A nanobody against a LysR family transcriptional regulator

The target, a gammaproteobacterial LysR family regulator or possibly one domain of it: MQHELSAISIFVTVVEAGSFVKAAEQLHLTRSAISKNIARLEDQLGVALFKRTTRSLSMTDEGALFYEHSRRALSEISVHDKFHRTLILSGFCLLKIAKIS

The starting nanobody, numbered sequentially along the chain: QVQLVESGGGLVQAGGSLRLSCAASGSTSSILNIGWYRQAPGKQRELVAVIKRTGSIYYADSVEGRSTISSDNAKNTVYLQLSSLKPEDTAVYYCNANALSPSSGGEIEEYWGQGTQVTVSS

The two are predicted to dock like this:
Amino acid sequence: MQHELSAISIFVTVVEAGSFVKAAEQLHLTRSAISKNIARLEDQLGVALFKRTTRSLSMTDEGALFYEHSRRALSEISVHDKFHRTLILSGFCLLKIAKIS
Amino acid sequence: QVQLVESGGGLVQAGGSLRLSCAASGSTSSILNIGWYRQAPGKQRELVAVIKRTGSIYYADSVEGRSTISSDNAKNTVYLQLSSLKPEDTAVYYCNANALSPSSGGEIEEYWGQGTQVTVSS
């Protein structure tokens, strides 16, 4: 669970920073470390979260859905200063179900 | 489309304070982050501070403890309060934002303001 929350937090940070380069700076991580965490998250979910374009970072449909659920879950944790295990698992499970279907 | 307009730059004595404003207009609900970069003569543009859609804030080491970024969502305006200013803070300060593209979900675009000059005298 702690690993999943870290990878989810890294994913949300990449989206909201707008690029892997900006996220790396803000998180004090290498671009390689961020890419590894995103790849691991994508493997666990069974879907790609980002499209690769030449101009800008772009999310897949699955990425956009996972971002919105993850953003809300992380916001709930910040407001209450506690983990909301159910909210994070629900977002994670929804993407797993969508992949299987 | 997002438009960003900076204000509040000027000349200030070392040790002084200054508040920069960045007014955002257009598709502001699509903004993922908004913040400030600066570029001193002969130097690369560097991040100063950014506030993200989640409310997470990042400060560059060079201004940590001497700056505060805040937002007024009702006015679509982000503020950068700089204090204990040093001559090394002299630069053009640019507002910057990343936002989701209005044409399709998922694309993330970057926008820049025109910049505002901050000059810190000894």

The site combines helical and loop residues of the target. At its centre is target E16, contacted by binder L32 and N33 from CDR1 and K52, R53 and T54 from CDR2. CDR2 also reaches target Q26, Y67, E68 and R71, while CDR3 meets target K22 and makes backbone hydrogen bonds to target loop residues L57 and M59. All structures and binding changes here are computed predictions, not observations. Each mutant is compared with the parent sequence, meaning the best design up to that point.

Predicted affinity after S103E stands below that of the parent sequence. Neither serine nor glutamate at this CDR3 position makes a steady contact with the target, so the contacts do not explain the loss.

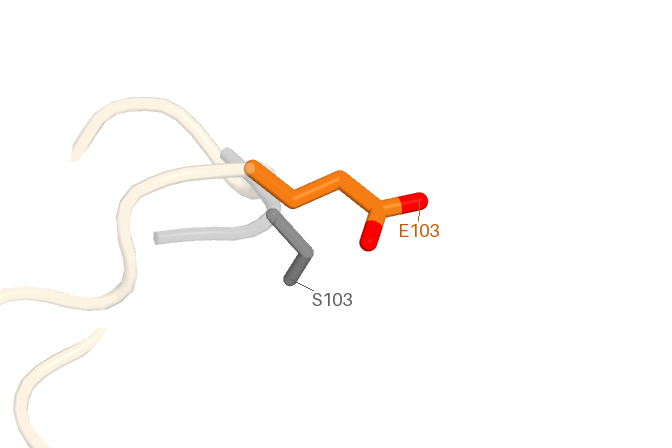
S103E, with the old side chain gray and the new one orange; target residues, blue in these close-ups, are too distant to be drawn here. In every panel, a dashed line is a polar contact in that particular model; the description keeps to bonds found in a majority of the models.

Next comes Y58N, which greatly diminishes predicted binding. In the parent, this CDR2 tyrosine lies against target Q26, and with asparagine the nanobody has no reliable modelled placement. A short amide probably cannot replace the broad surface that an aromatic ring offers to a glutamine side chain.

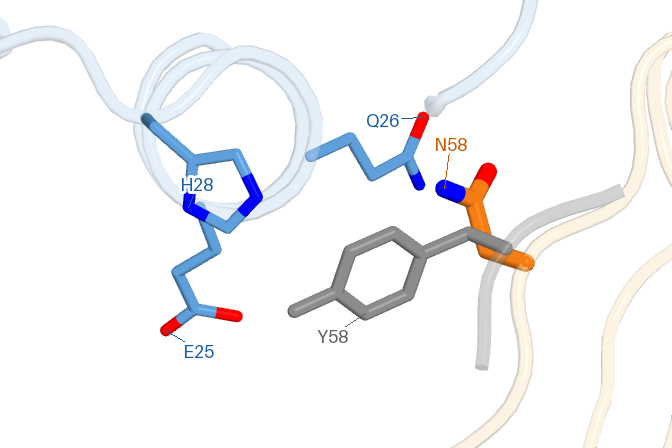
Y58N with target E25, Q26 and H28.

Set against the parent, L100F is about indistinguishable in computed binding. The CDR3 leucine only grazes target M59, whereas phenylalanine rests on both M59 and Y67. A ring is a reasonable partner for those side chains, but the added contact brings no evident benefit and the leucine stays.

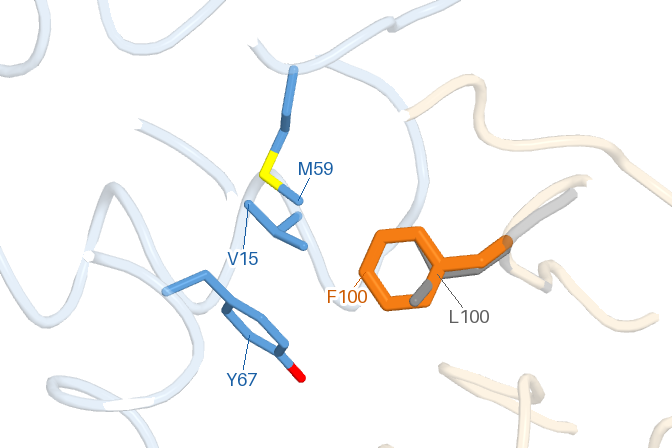
L100F with target V15, M59 and Y67.

With Y58F/E107G, predicted affinity falls below the parent's. Phenylalanine keeps the contact with target Q26 and also meets E25, while binder position 107 only brushes target L57 and S58, before and after. The cost could come from the missing tyrosine hydroxyl or from glycine loosening CDR3, and this pair cannot separate the two.

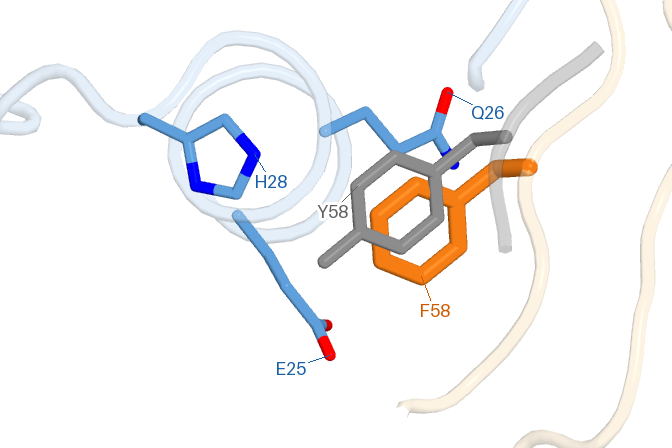
Y58F with target E25, Q26 and H28.

The change N33D sharply weakens modelled binding. Binder N33 lies against target E16 and hydrogen-bonds to the backbone of E16 and A17, and the mutant cannot be placed with confidence. Aspartate has nearly the same shape, but it has no side-chain hydrogen to donate to a backbone carbonyl and it brings a negative charge up to a glutamate. Either could account for the result.

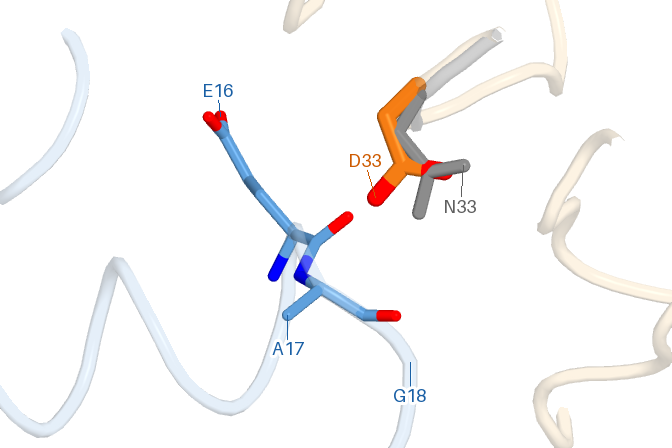
N33D, laid onto the earlier design's pose, with target E16, A17 and G18.

The L32N/T54A mutant is predicted to be far inferior to the parent, and its position on the target is uncertain. Binder L32 normally sits against target V15, E16 and Y67, and binder T54 hydrogen-bonds to E16 through both backbone and side chain. The pair makes a hydrophobic contact polar and removes a hydroxyl, so there are plausible costs at both positions.

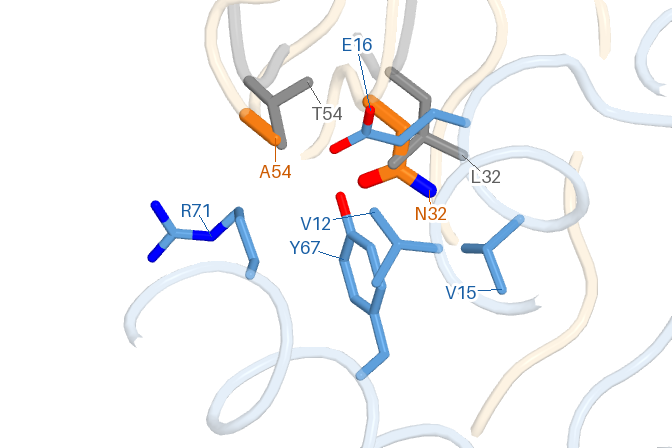
L32N/T54A with target V12, V15, E16, Y67 and R71.

Expected affinity after Y58N/E107I is far below the parent's. Again no dependable complex emerges. Y58N, which takes the ring away from target Q26, does this much by itself, so we learn only that isoleucine in place of the lightly engaged binder E107 does not rescue it.

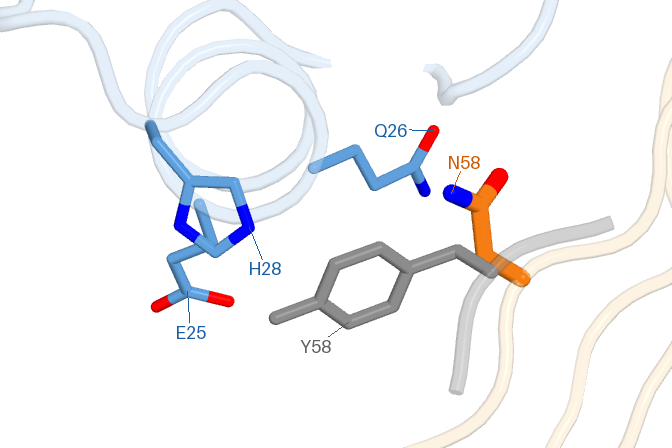
Y58N with target E25, Q26 and H28.

For T54Q/I108Q, computed binding is greatly reduced, with no settled binding mode. In the parent, binder I108 rests on target V15 and L57 and pairs its backbone with that of L57. Glutamine is a polar substitute for that hydrophobic contact, and at position 54 it may be too long to reproduce threonine's close hydrogen bonding to target E16. Either change, or both, could be responsible.

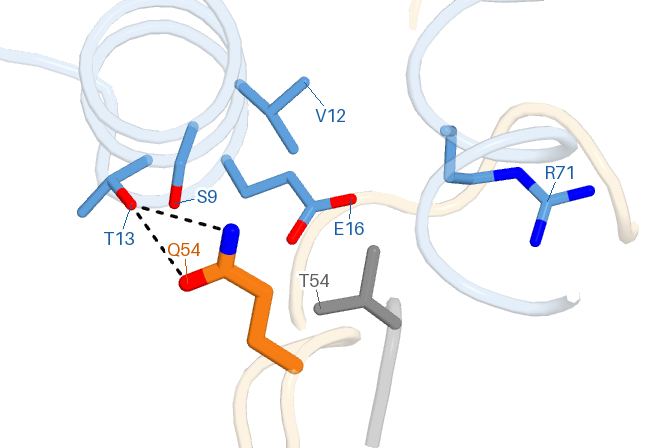
T54Q with target S9, V12, T13, E16 and R71.

L32G proves far inferior to the parent in the prediction. Glycine removes the whole side chain that lay against target V15, E16 and Y67, and the model no longer docks the nanobody convincingly. Taken with the earlier mutant carrying asparagine here, this suggests that the patch needs hydrophobic bulk, although glycine may also make CDR1 more flexible.

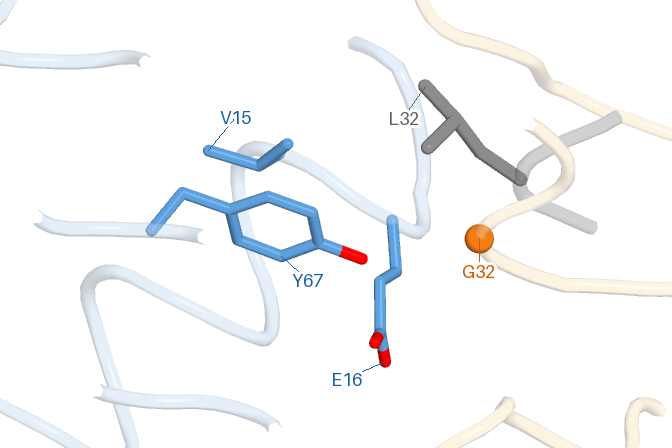
L32G with target V15, E16 and Y67.

After V50I, predicted affinity stands far below that of the parent. Both residues make only glancing contact with target Q26, and elsewhere the hydrogen bond from binder N96 to target K22 disappears. The extra carbon may disturb neighbouring binder side chains, but the contacts give little account of so large a drop.

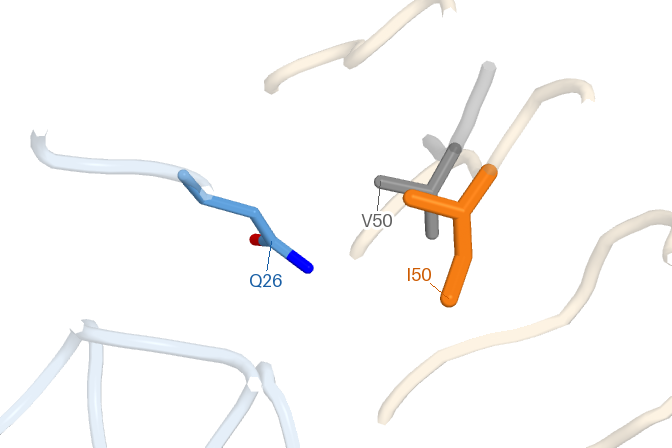
V50I with target Q26.

I108M strongly diminishes modelled binding. The isoleucine sits on target V15 and L57, and the methionine mutant yields no trustworthy placement. Since methionine is also hydrophobic, shape seems to matter. A compact, beta-branched residue may fill this spot and support the backbone pairing with L57 better than a long, flexible methionine or glutamine.

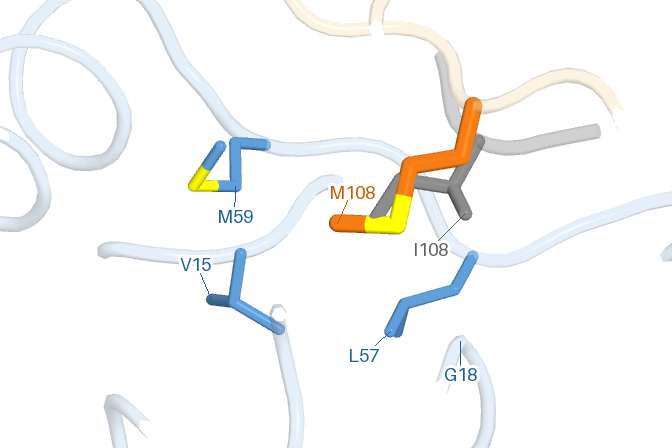
I108M with target V15, G18, L57 and M59.

Compared with the parent, G105S/G106S is inferior in computed binding. Binder S105 just reaches target M59 and A64. Binder S106 keeps the glycine's backbone pairing with M59, lies against that residue, and adds hydrogen bonds to target S58 and the M59 backbone. Meanwhile binder N96 loses its bond to target K22. The local gains evidently do not add up to a better interface, and the contacts do not show which serine is costly.

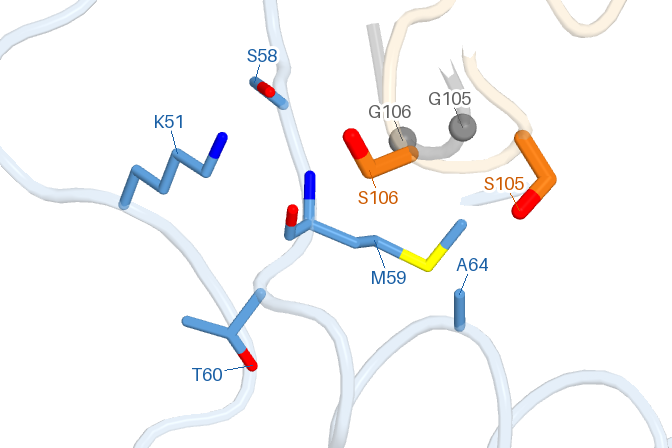
G105S/G106S with target K51, S58, M59, T60 and A64.

Predicted affinity after T54S rises above the parent's, and this mutant becomes the parent sequence. Serine keeps both the backbone and side-chain hydrogen bonds to target E16, while threonine's packing against that residue goes. The hydroxyl appears to be the useful part, and dropping the methyl may let it approach the carboxylate with less crowding.

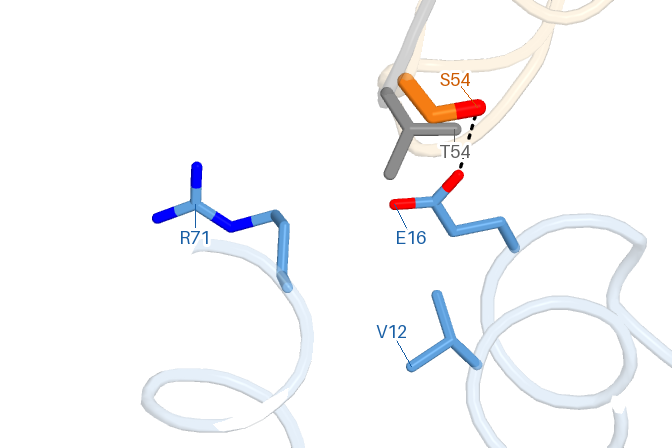
T54S with target V12, E16 and R71.

On this new background, S54N/E107T greatly reduces expected binding. Binder N54 still hydrogen-bonds to target E16 and presses against it, but the backbone bond is gone. Binder T107 gains a hydrogen bond to target S58. Elsewhere the mutant loses the parent's contacts from binder L47 to target E25, binder N96 to target K22, and binder G105 to target K51. Such scattered losses suggest a shift of the whole interface, which cannot be assigned to one change.

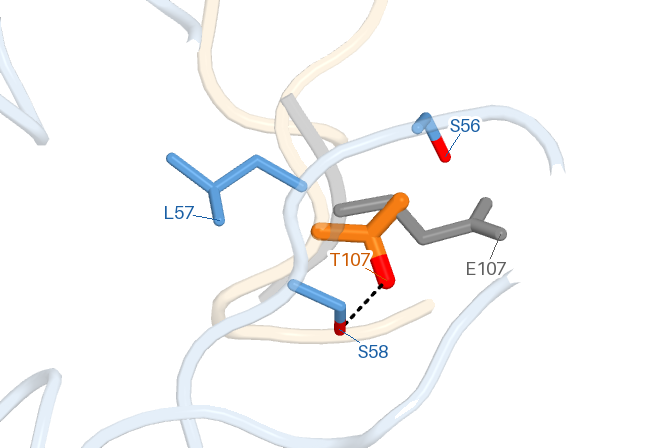
E107T with target S56, L57 and S58.

The Y58T/E107L mutant is predicted to be far inferior to the parent. Threonine scarcely reaches target Q26, and binder framework residue L47 comes away from target E25. Leucine at 107 skims target S56, L57 and S58 much as glutamate does. The result fits a need for a ring at 58, although E107 is never changed alone and may also contribute.

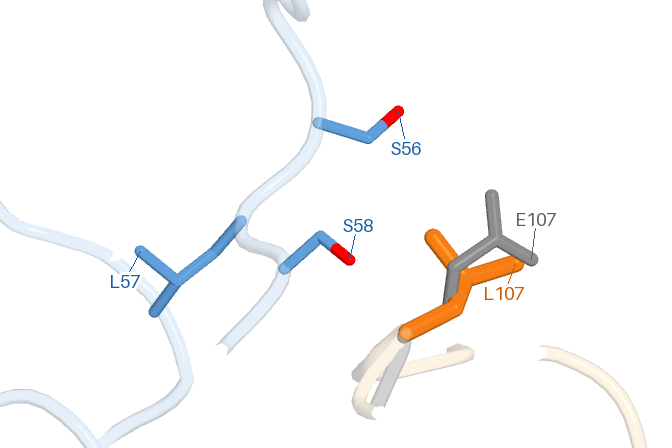
E107L with target S56, L57 and S58.

With R53Y/G105T, computed affinity is about level with the parent's, and neither change is kept. Binder R53 hydrogen-bonds to target Y67 and forms a salt bridge with E68, but also lies against the like-charged target R71. Tyrosine keeps only the packing on R71, giving up the polar bonds and the charge repulsion together. Binder T105 retains the backbone bond to target K51 and adds one to S58. Gains and losses may cancel, within one position or between the two.

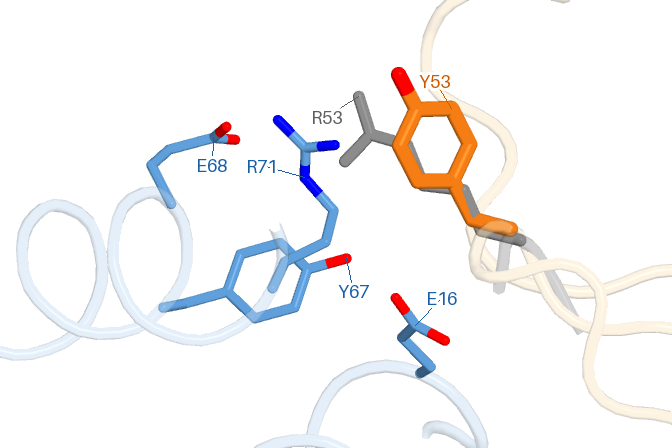
R53Y with target E16, Y67, E68 and R71.

The pair N33S/G106H enhances predicted binding, and both changes are carried forward. Binder S33 keeps the hydrogen bond to the target E16 backbone but not to A17, whose backbone now bonds to binder N98. Binder H106 preserves the backbone pairing with target M59, lies across M59, D61 and A64, and hydrogen-bonds to D61. An imidazole suits this surface, offering a flat face for packing and a donor for the carboxylate, though the pair leaves the credit undivided.

Binder L47 also gains contact with target Q26, while the bonds from binder R53 to target Y67 and binder N96 to target K22 are lost. Losing the N96 bond is therefore compatible with improvement, and is a weak explanation for the earlier declines.

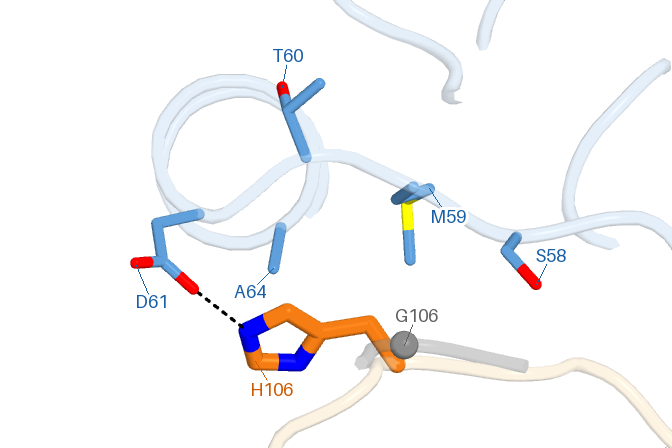
G106H with target S58, M59, T60, D61 and A64.

The best design overall is N33S/T54S/G106H, with a confidently modelled interface and predicted binding far better than at the start. Its sequence is: QVQLVESGGGLVQAGGSLRLSCAASGSTSSILSIGWYRQAPGKQRELVAVIKRSGSIYYADSVEGRSTISSDNAKNTVYLQLSSLKPEDTAVYYCNANALSPSSGHEIEEYWGQGTQVTVSS

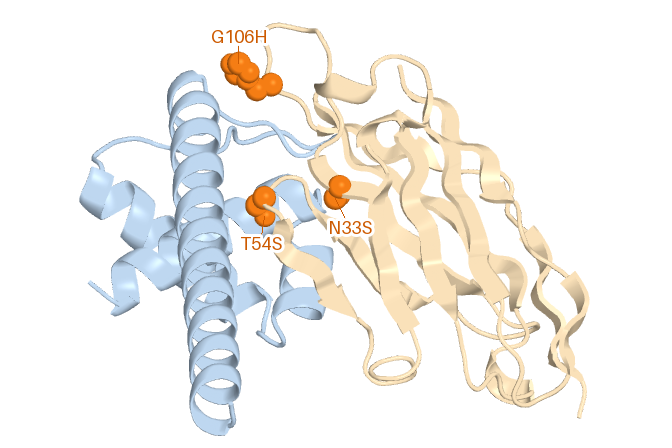
The whole final complex, with the target pale blue, the binder pale orange, and side chains that differ from the start as orange spheres.

For this target, the predictions favor small, neutral hydrogen-bond donors around target E16: serine at binder 54 for the carboxylate, and serine or asparagine at binder 33 for the backbone. They favor leucine at binder 32 against target V15 and Y67, isoleucine at binder 108 against target V15 and L57, and an aromatic ring at binder 58 against target Q26, with tyrosine the best supported. CDR3 keeps its backbone paired with target L57 and M59, and histidine at binder 106 extends the contact to target D61 and A64, with its benefit seen only alongside S33. Binder K52 at target E16 and Q26, and the salt bridge from binder E110 to target K22, are present at both start and finish but untested.

The predictions argue against an acid at binder 33 or 103, removing the side chain at 32, a small polar residue at 58, a long flexible one at 108, and enlarging V50 to isoleucine. Larger amides at 54 fare badly too, though only in combination with other changes. Binder 53 and 100 look more tolerant, and added contacts alone are a poor guide to predicted affinity.